The target is a UBC core domain-containing protein from Oikopleura dioica: MDVAGKRLQKEIQQLKKKPLDLIWAEPDPKNIKEWHYCFEGPKDTPYEGGFYHGLLKFPAEYPFKPPAIFMYTPNGRYKQNERICTSFSDFHPESWQSTQTISTVLVGLLSFMTEECPNAIGGMQMTKMERKKMAKESGAFNKRNSQFCKLFPYLLERM

The starting design is a 64-residue minibinder: VRIPREGRTKLERSLAQAVEEGEETYQEYYAGRDPNEPEVRLFLALLARYERVLARALAKRAAR

In silico complex, binder last:
């Protein structure tokens, strides 16, 4: 098992020991360098009631290089199926610290998603009404994805 | 100033957990290094960002 695999195994144990609120993450059983995550939309945000499925793709050089980050579920903030450009993704390797973890990356991603910014960075922030509609539809979207259902069976009854 | 545990939302609890893990990481890997070193500065900025997000969330709830 390479350096990235050893680090990711350690992070699995830490997530079990200290699980996060609103955030679930499961490695692909066939590839520990591909992790699926799911956010529950926080209360008092346009995302409330929504569940948002995405992917982290870890390079062989992890943790010395950041993961690529993707979002699958329509959400009105992050573009679907494209690399998300953040300070802790492979778009900004100069901002990455090898001591960052899956936990800190996902908390940062969720918190950035929920920030209210008048000029929404990247022009991706749809209206509050549109984001609320997407939150309402997110469960049905995720349930059509067989990999989501396989990795997160315990979330299906909540959406 | 730290946000009290009582009354925390789920997002605030996850942010607080990330801050606590970051403080432990600072002590393990960065304590004793020059705080102006670029890697240490970037780490401290990340930690400060999470603390600011927590502080803004608490202020919003208190204003309601």
């Amino acid at each position: 098992m390479d350096v990235a695999g050893k680090r990711l195994q350690k992070e699995i144990q830490q997530l079990k020991k200290k699980p996060l609120d609103l955030i679930w993450a499961e490695p692909d059983p066939k590839n520990i360098k591909e992790w699926h995550y799911c956010f529950e939309g926080p209360k008092d945000t346009p995302y409330e009631g929504g569940f948002y499925h995405g992917l982290l793709k870890f390079p062989a050089e992890y943790p010395f290089k950041p993961p690529a980050i993707f979002m699958y579920t329509p959400n009105g903030r992050y573009k679907q199926n494209e690399r998300i450009c953040t300070s802790f993704s492979d778009f900004h390797p100069e901002s990455w610290q090898s001591t960052q973890t899956i936990s800190t990356v996902l908390v940062g991603l969720l918190s950035f998603m929920t920030e209210e910014c008048p000029n929404a960075i990247g022009g991706m922030q749809m209206t509050k009404m549109e984001r609320k509609k997407m939150a309402k539809e997110s469960g049905a979207f995720n349930k059509r994805n067989s990999q989501f259902c396989k990795l997160f069976p315990y979330l299906l009854e909540r959406m | 100033v730290r946000i009290p545990r009582e009354g925390r939302t789920k997002l605030e609890r996850s942010l607080a957990q990330a801050v606590e893990e970051g403080e432990e990481t600072y002590q393990e890997y960065y304590a004793g290094r020059d705080p102006n070193e670029p890697e240490v500065r970037l780490f401290l900025a990340l930690l400060a960002r999470y603390e600011r997000v927590l502080a803004r969330a608490l202020a919003k709830r208190a204003a309601r």

The site centers on a target helix bearing S103, T104, V107, G108, L110 and S111. It is flanked by loops that carry K18 to L22, P42, T99, Q100 and E115. The binder lays two helices across it. Helix 1 runs from the target's L22 and P42, past D21 and V107, to T99, while helix 2 meets the target's Q100, G108 and S111. Nothing here is measured in a lab: structures and outcomes alike are computed.

We begin with K60N, on binder helix 2, where the lysine makes no steady contact with the target. The thing to know about K60N is that it is predicted to leave the interaction essentially alone. The asparagine finds no partner either, which probably explains the indifference. Elsewhere, binder R64 gains a salt bridge to target D44 and binder E21 loses its hydrogen bond to target S103. We keep the starting design.

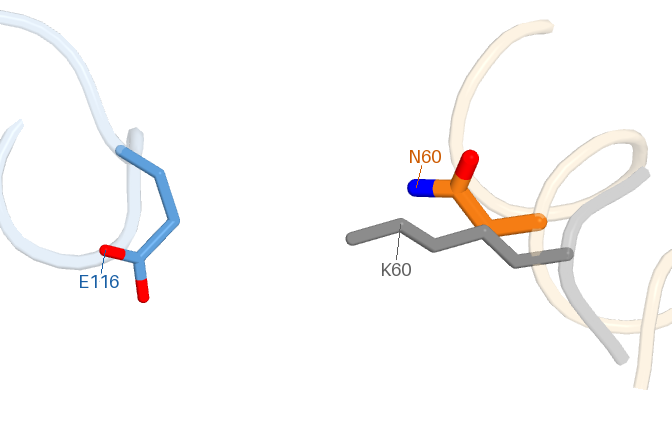
K60N near target E116, with the old side chain in gray, the new one in orange and the target's residues in blue. These views use one predicted model apiece and draw its polar contacts as dashes; a bond that most other predictions lack is treated as absent in the text.

E39S shortens a helix 2 glutamate that only grazes target Q97. This variant's predicted affinity decreases, and it is set aside. The complex can no longer be modelled with confidence, and so light an original contact does little to explain why.

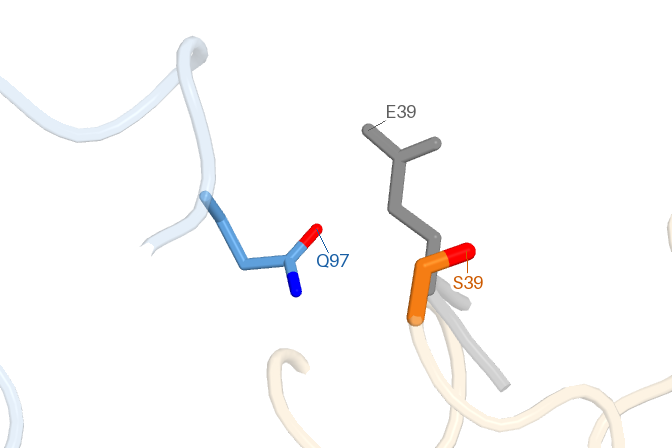
E39S beside target Q97.

S14A removes a helix 1 hydroxyl, at a serine that hydrogen-bonds to the backbone of target D21. The change seems, in the prediction, to help, and this becomes the best design so far. The alanine rests lightly against target D21 and V107. Binder R64 picks up the salt bridge to target D44, while binder Q17 stops packing against target K18. Alanine favors helices and sits comfortably beside a valine, which may be worth more than the hydrogen bond.

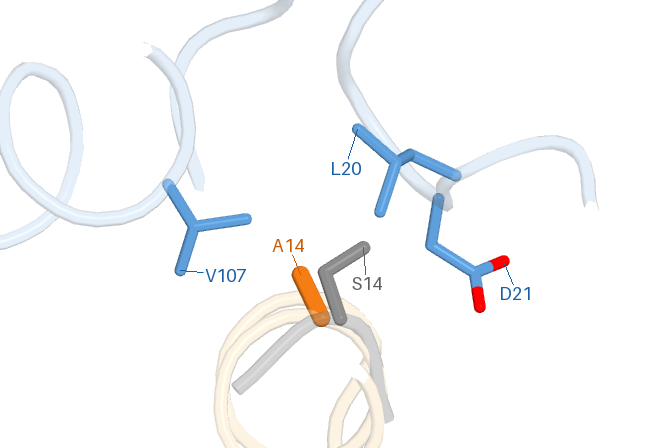
S14A among target L20, D21 and V107.

R13H/R49V replaces an arginine on each helix. Binder R13 lies against target D21 and forms a salt bridge with it, and binder R49 now leans on target F112. In the presence of both mutations, predicted binding is greatly diminished, so neither is kept. No reliable placement of the binder emerges. Both replacements are shorter and largely or wholly uncharged, but we cannot divide the blame between them.

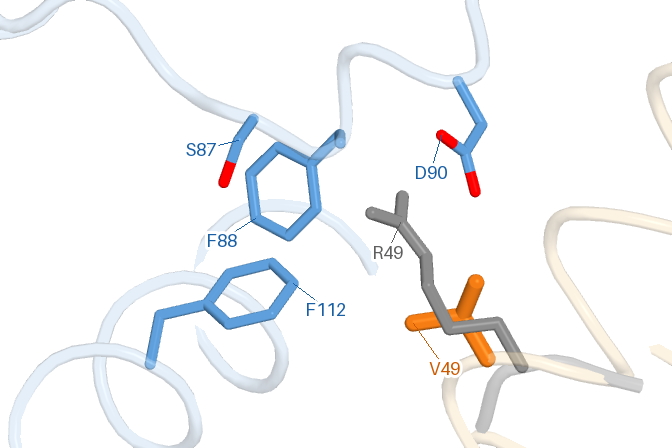
R49V near target S87, F88, D90 and F112.

A18G/R49K takes the methyl group from a helix 1 alanine that sits against target V107, and puts lysine in place of the arginine at target F112. The thing to know about this pair is that it sharply weakens the modelled interaction, and it is dropped. The docking is too uncertain to yield contacts. Glycine could loosen the helix, and lysine keeps the charge but lacks arginine's flat guanidinium group; either could matter.

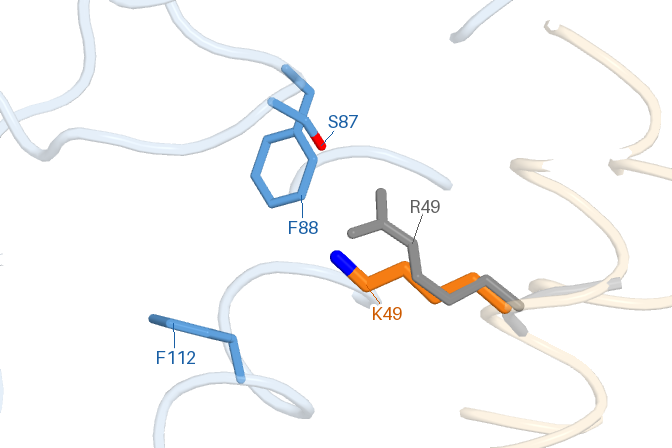
R49K near target S87, F88 and F112.

Y50H alters a helix 2 tyrosine that covers target T104 and G108 and hydrogen-bonds to the T104 backbone. The variant's computed affinity decreases, so the tyrosine stays. Histidine only brushes those residues and makes no such bond. A glycine leaves a shallow hollow on a helix surface, and the smaller ring probably cannot fill it or reach the backbone.

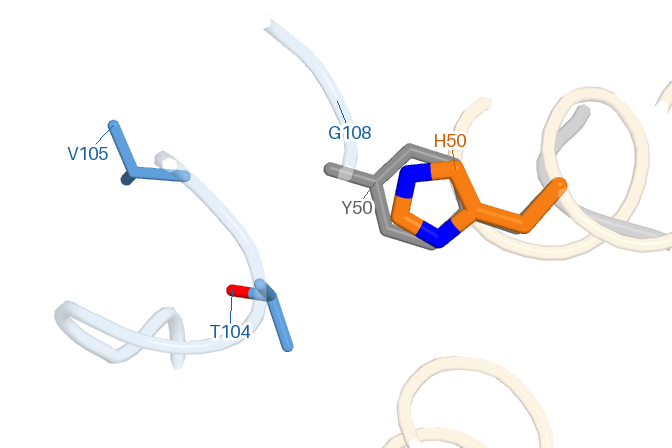
Y50H against target T104, V105 and G108.

P38R changes a proline at the start of binder helix 2 that has no steady target contact. The change seems to hurt predicted binding badly and is rejected. With no trustworthy model of the complex, contacts offer no explanation. Proline suits the first turn of a helix, so its job may be to shape the binder itself.

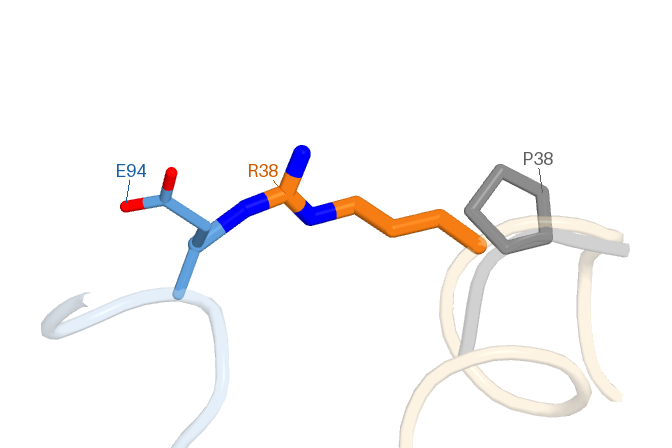
P38R near target E94.

E39T puts a short, branched side chain in place of the binder glutamate that skims target Q97. In the presence of E39T, modelled binding appears diminished, and the glutamate is retained. As with serine, the binder's position becomes uncertain. A negative charge near a helix's amino end tends to stabilize it, which could account for both results.

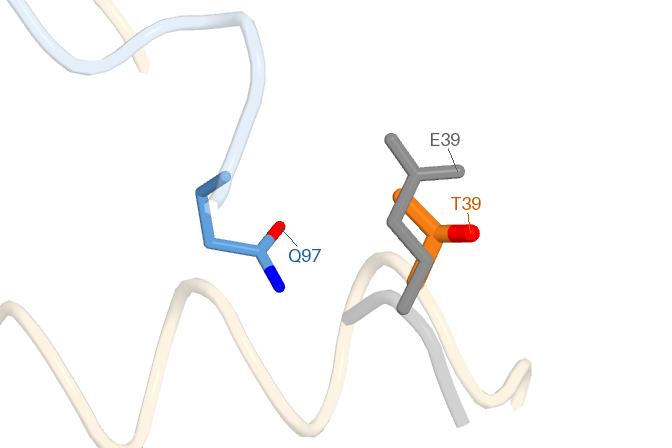
E39T beside target Q97.

A14R/E21D makes two changes on helix 1, where binder A14 lightly touches target D21 and V107 and binder E21 hydrogen-bonds to target S103. The thing to know about this pair is that it is predicted to weaken the interaction greatly, and it goes no further. There is no dependable structure to inspect. Arginine may crowd a tight spot, or aspartate may fall short of the serine; this variant cannot tell us which.

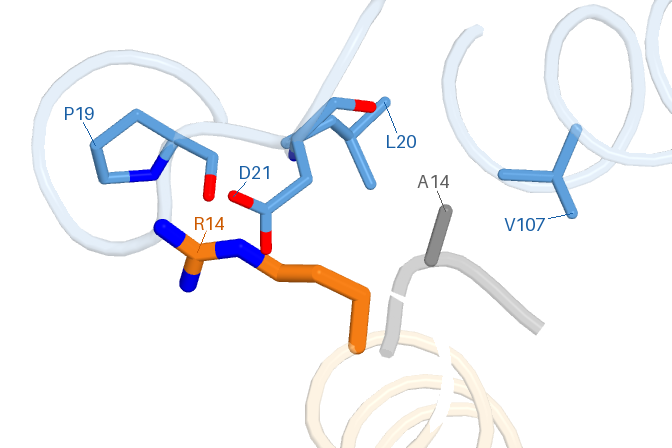
A14R, with the variant laid onto the earlier design's pose, near target P19, L20, D21 and V107.

E39H/R49F puts rings at two helix 2 positions, replacing the glutamate beside target Q97 and the arginine against target F112. This variant's predicted affinity decreases steeply, and it is discarded. One might imagine phenylalanine stacking on F112, but no convincing complex forms. Position 39 has already proved sensitive by itself, so the loss cannot be pinned on R49F.

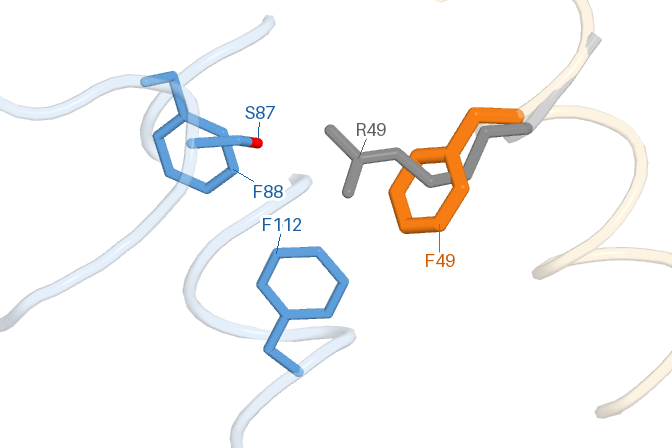
R49F near target S87, F88 and F112.

K10P/L11F changes neighbors at the start of helix 1. Binder K10 lies against target D21 and L22, close to the like charge of target R158, and binder L11 contacts target P42 and L110. The change seems to help predicted binding a great deal, and both mutations join S14A in the best design so far.

The proline keeps the lysine's packing without its charge, and the phenylalanine spreads across target L22, P42, L110 and S111. Binder R49 regains a hydrogen bond to target S111, while binder L15 and L42 ease off target V107 and Q97, respectively. Less repulsion, a firmer helix start and fuller coverage of a hydrophobic patch are all plausible, though neither mutation is tested alone.

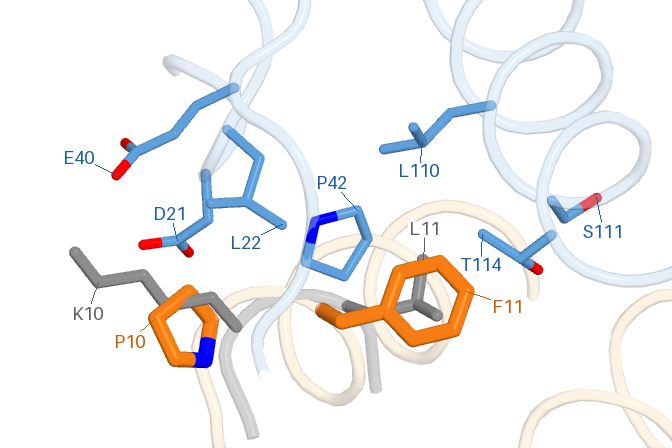
K10P/L11F among target D21, L22, P42, L110 and S111.

P38R comes up again on this new background, where the binder proline still has no steady partner. In its presence, computed binding appears diminished, and the proline stays. This time we can see the arginine hydrogen-bonding to the backbone of target E94. Binder L15, Q17 and A18 gain some packing, but binder Y30 loses its hydrogen bonds to target Q97 and T99, and binder E39 loses its backbone bond to Q97. That fits the idea that proline holds this end of the binder in register.

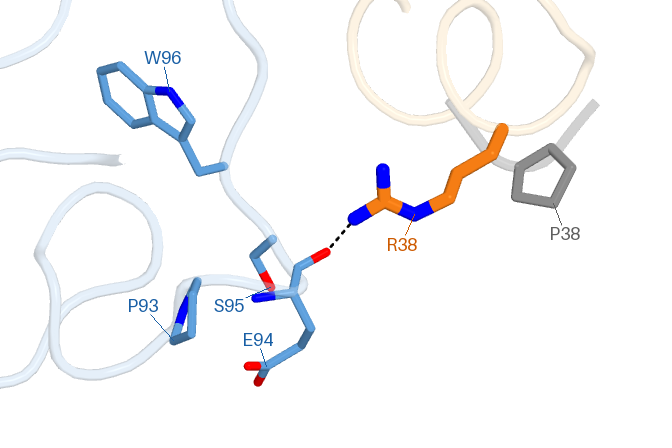
P38R beside target P93, E94, S95 and W96.

L15K puts a charge on helix 1, at a leucine that now just skims target V107 and S111. The thing to know about L15K is that it leaves the predicted interaction about where it was, so it is not adopted. Lysine touches the same residues just as lightly, although binder E39, R49 and Y50 each give up some contact. The position seems peripheral enough to tolerate a charge.

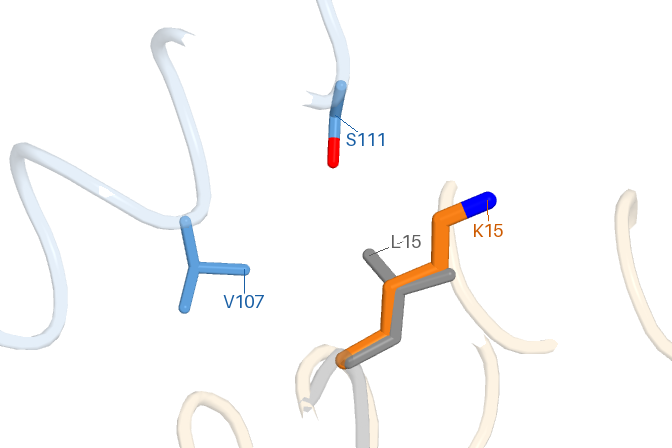
L15K near target V107 and S111.

Y30L replaces a helix 1 tyrosine that rests on target T99 and hydrogen-bonds to both Q97 and T99. The variant's predicted affinity decreases sharply, and it is rejected. The binder no longer settles into a credible position. Leucine has neither the reach nor the hydroxyl of tyrosine, and this polar target loop probably needs more than a hydrophobic partner.

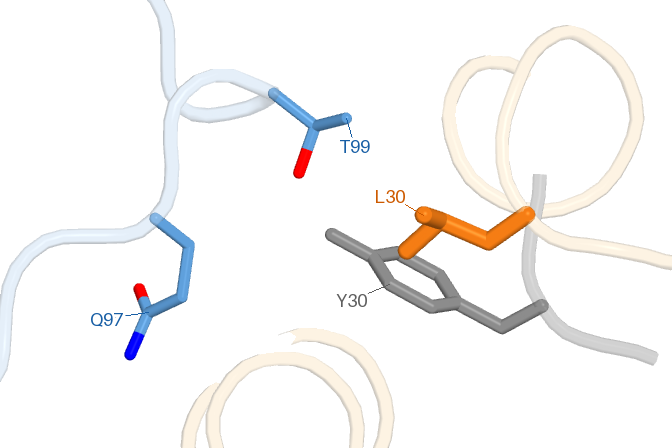
Y30L beside target Q97 and T99.

E39I/R49E returns to helix 2. Binder E39 makes a backbone hydrogen bond to target Q97, while binder R49 bonds to target S111, lies against F112 and forms a salt bridge with E115. The change seems to hurt modelled binding severely, and neither mutation is kept. The arrangement of the complex is left unresolved. A glutamate facing target E115 should be repelled, but the loss of binder E39 could contribute too.

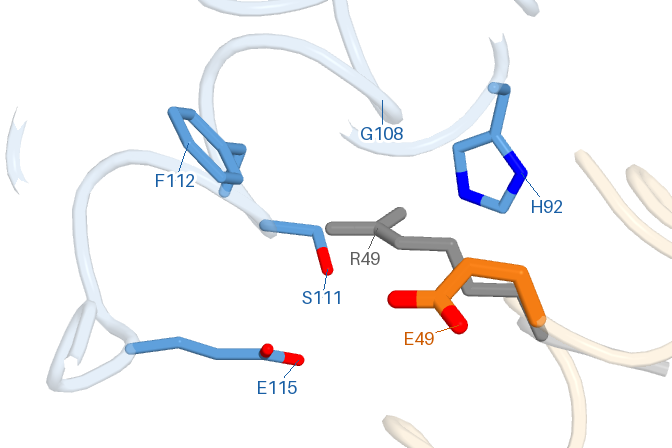
R49E near target S111, F112 and E115.

K60Y puts an aromatic ring late in helix 2, where the lysine now just reaches target D44. In the presence of K60Y, predicted binding appears diminished, so the lysine remains. The tyrosine does pack against D44, so added contact alone is not enough. Since asparagine was tolerated, the lost charge is an unlikely sole cause; a bulky ring may simply suit this acidic edge poorly.

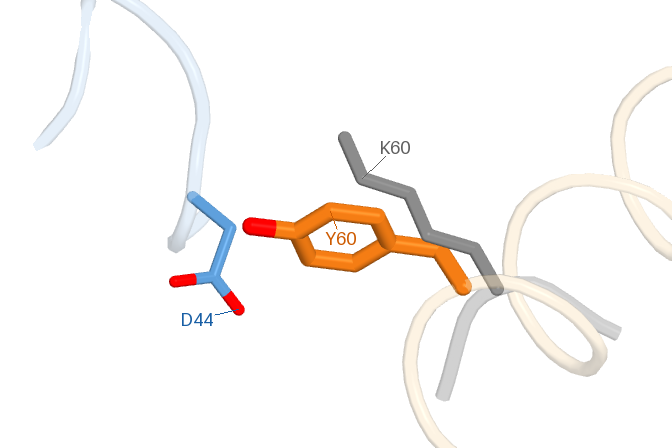
K60Y against target D44.

G22L adds a side chain in the middle of binder helix 1, at a glycine with no steady target contact. The thing to know about G22L is that it strengthens the predicted interaction, and it is carried into the best design so far. The leucine settles on target T104. Next door, binder E21 now packs against target T101 and T104 and hydrogen-bonds to T101. Leucine probably both fills a gap and steadies the helix.

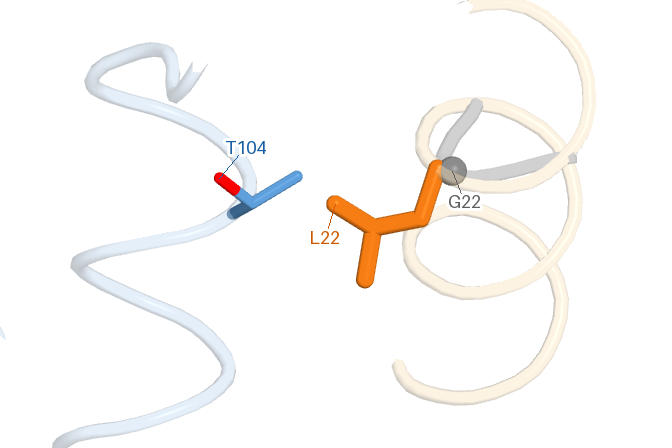
G22L against target T104.

L15A trims the binder leucine that lightly touches target V107 and S111. This variant's computed affinity is roughly maintained, and the leucine is left in place. Alanine grazes only V107, and other contacts trade off: binder E24 gains a salt bridge to target K18, for instance, while binder R49 loses the one to target E115. As with lysine, the result suggests that position 15 bears little load.

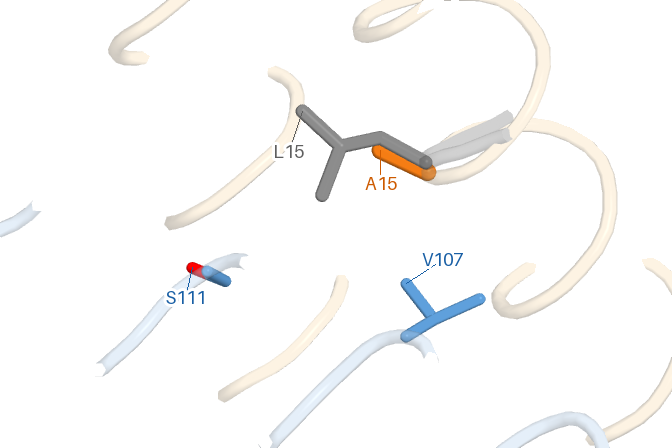
L15A near target V107 and S111.

E37D shortens an acidic residue in the binder's connecting loop that has no steady target contact. The change seems to do little or nothing to predicted binding and is not taken up. Aspartate also stays clear of the target, so a similar result with the same charge is unsurprising.

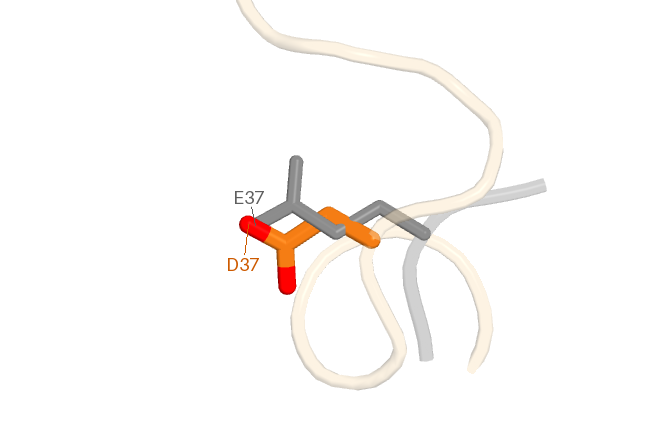
E37D, with no target residue close enough to be drawn.

The best design overall is K10P/L11F/S14A/G22L, with a confidently modelled interface and far better predicted binding than the start: VRIPREGRTPFERALAQAVEELEETYQEYYAGRDPNEPEVRLFLALLARYERVLARALAKRAAR

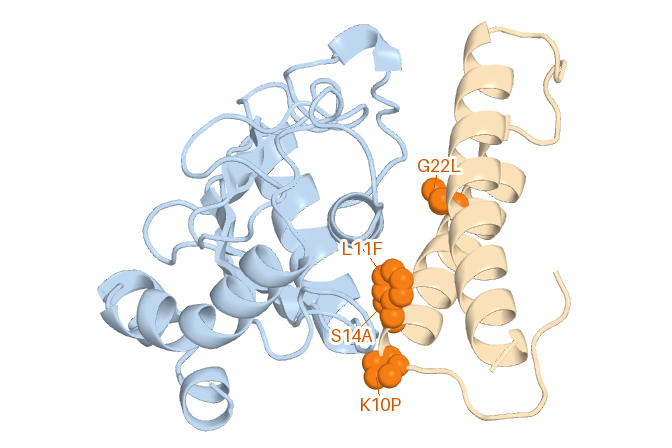
The whole final complex, with the target in pale blue, the binder in pale orange and the side chains that differ from the start as orange spheres.

For this target, the predictions favor a helix 1 with a close-fitting, largely nonpolar face. That means proline and phenylalanine together at binder positions 10 and 11, over the target's L22, P42 and L110 patch, a small alanine at 14 beside target D21, and leucine at 22 on target T104. They also favor tyrosines that both pack and hydrogen-bond, at binder position 30 for target Q97 and T99 and at 50 for the target helix around G108.

Binder R13 pairs with target D21, A18 sits on target V107, E21 bonds to target T101 and S103, and R49 meets target S111, F112 and E115. These look worth keeping, although each was changed only alongside another mutation. Binder P38 and E39 are also favored despite their sparse contacts, perhaps because they set up helix 2.

The predictions argue against shrinking either of those tyrosines, replacing P38 or E39, or putting a bulky ring at binder position 60. They leave room for variation at binder position 15, for aspartate at 37 and for asparagine at 60.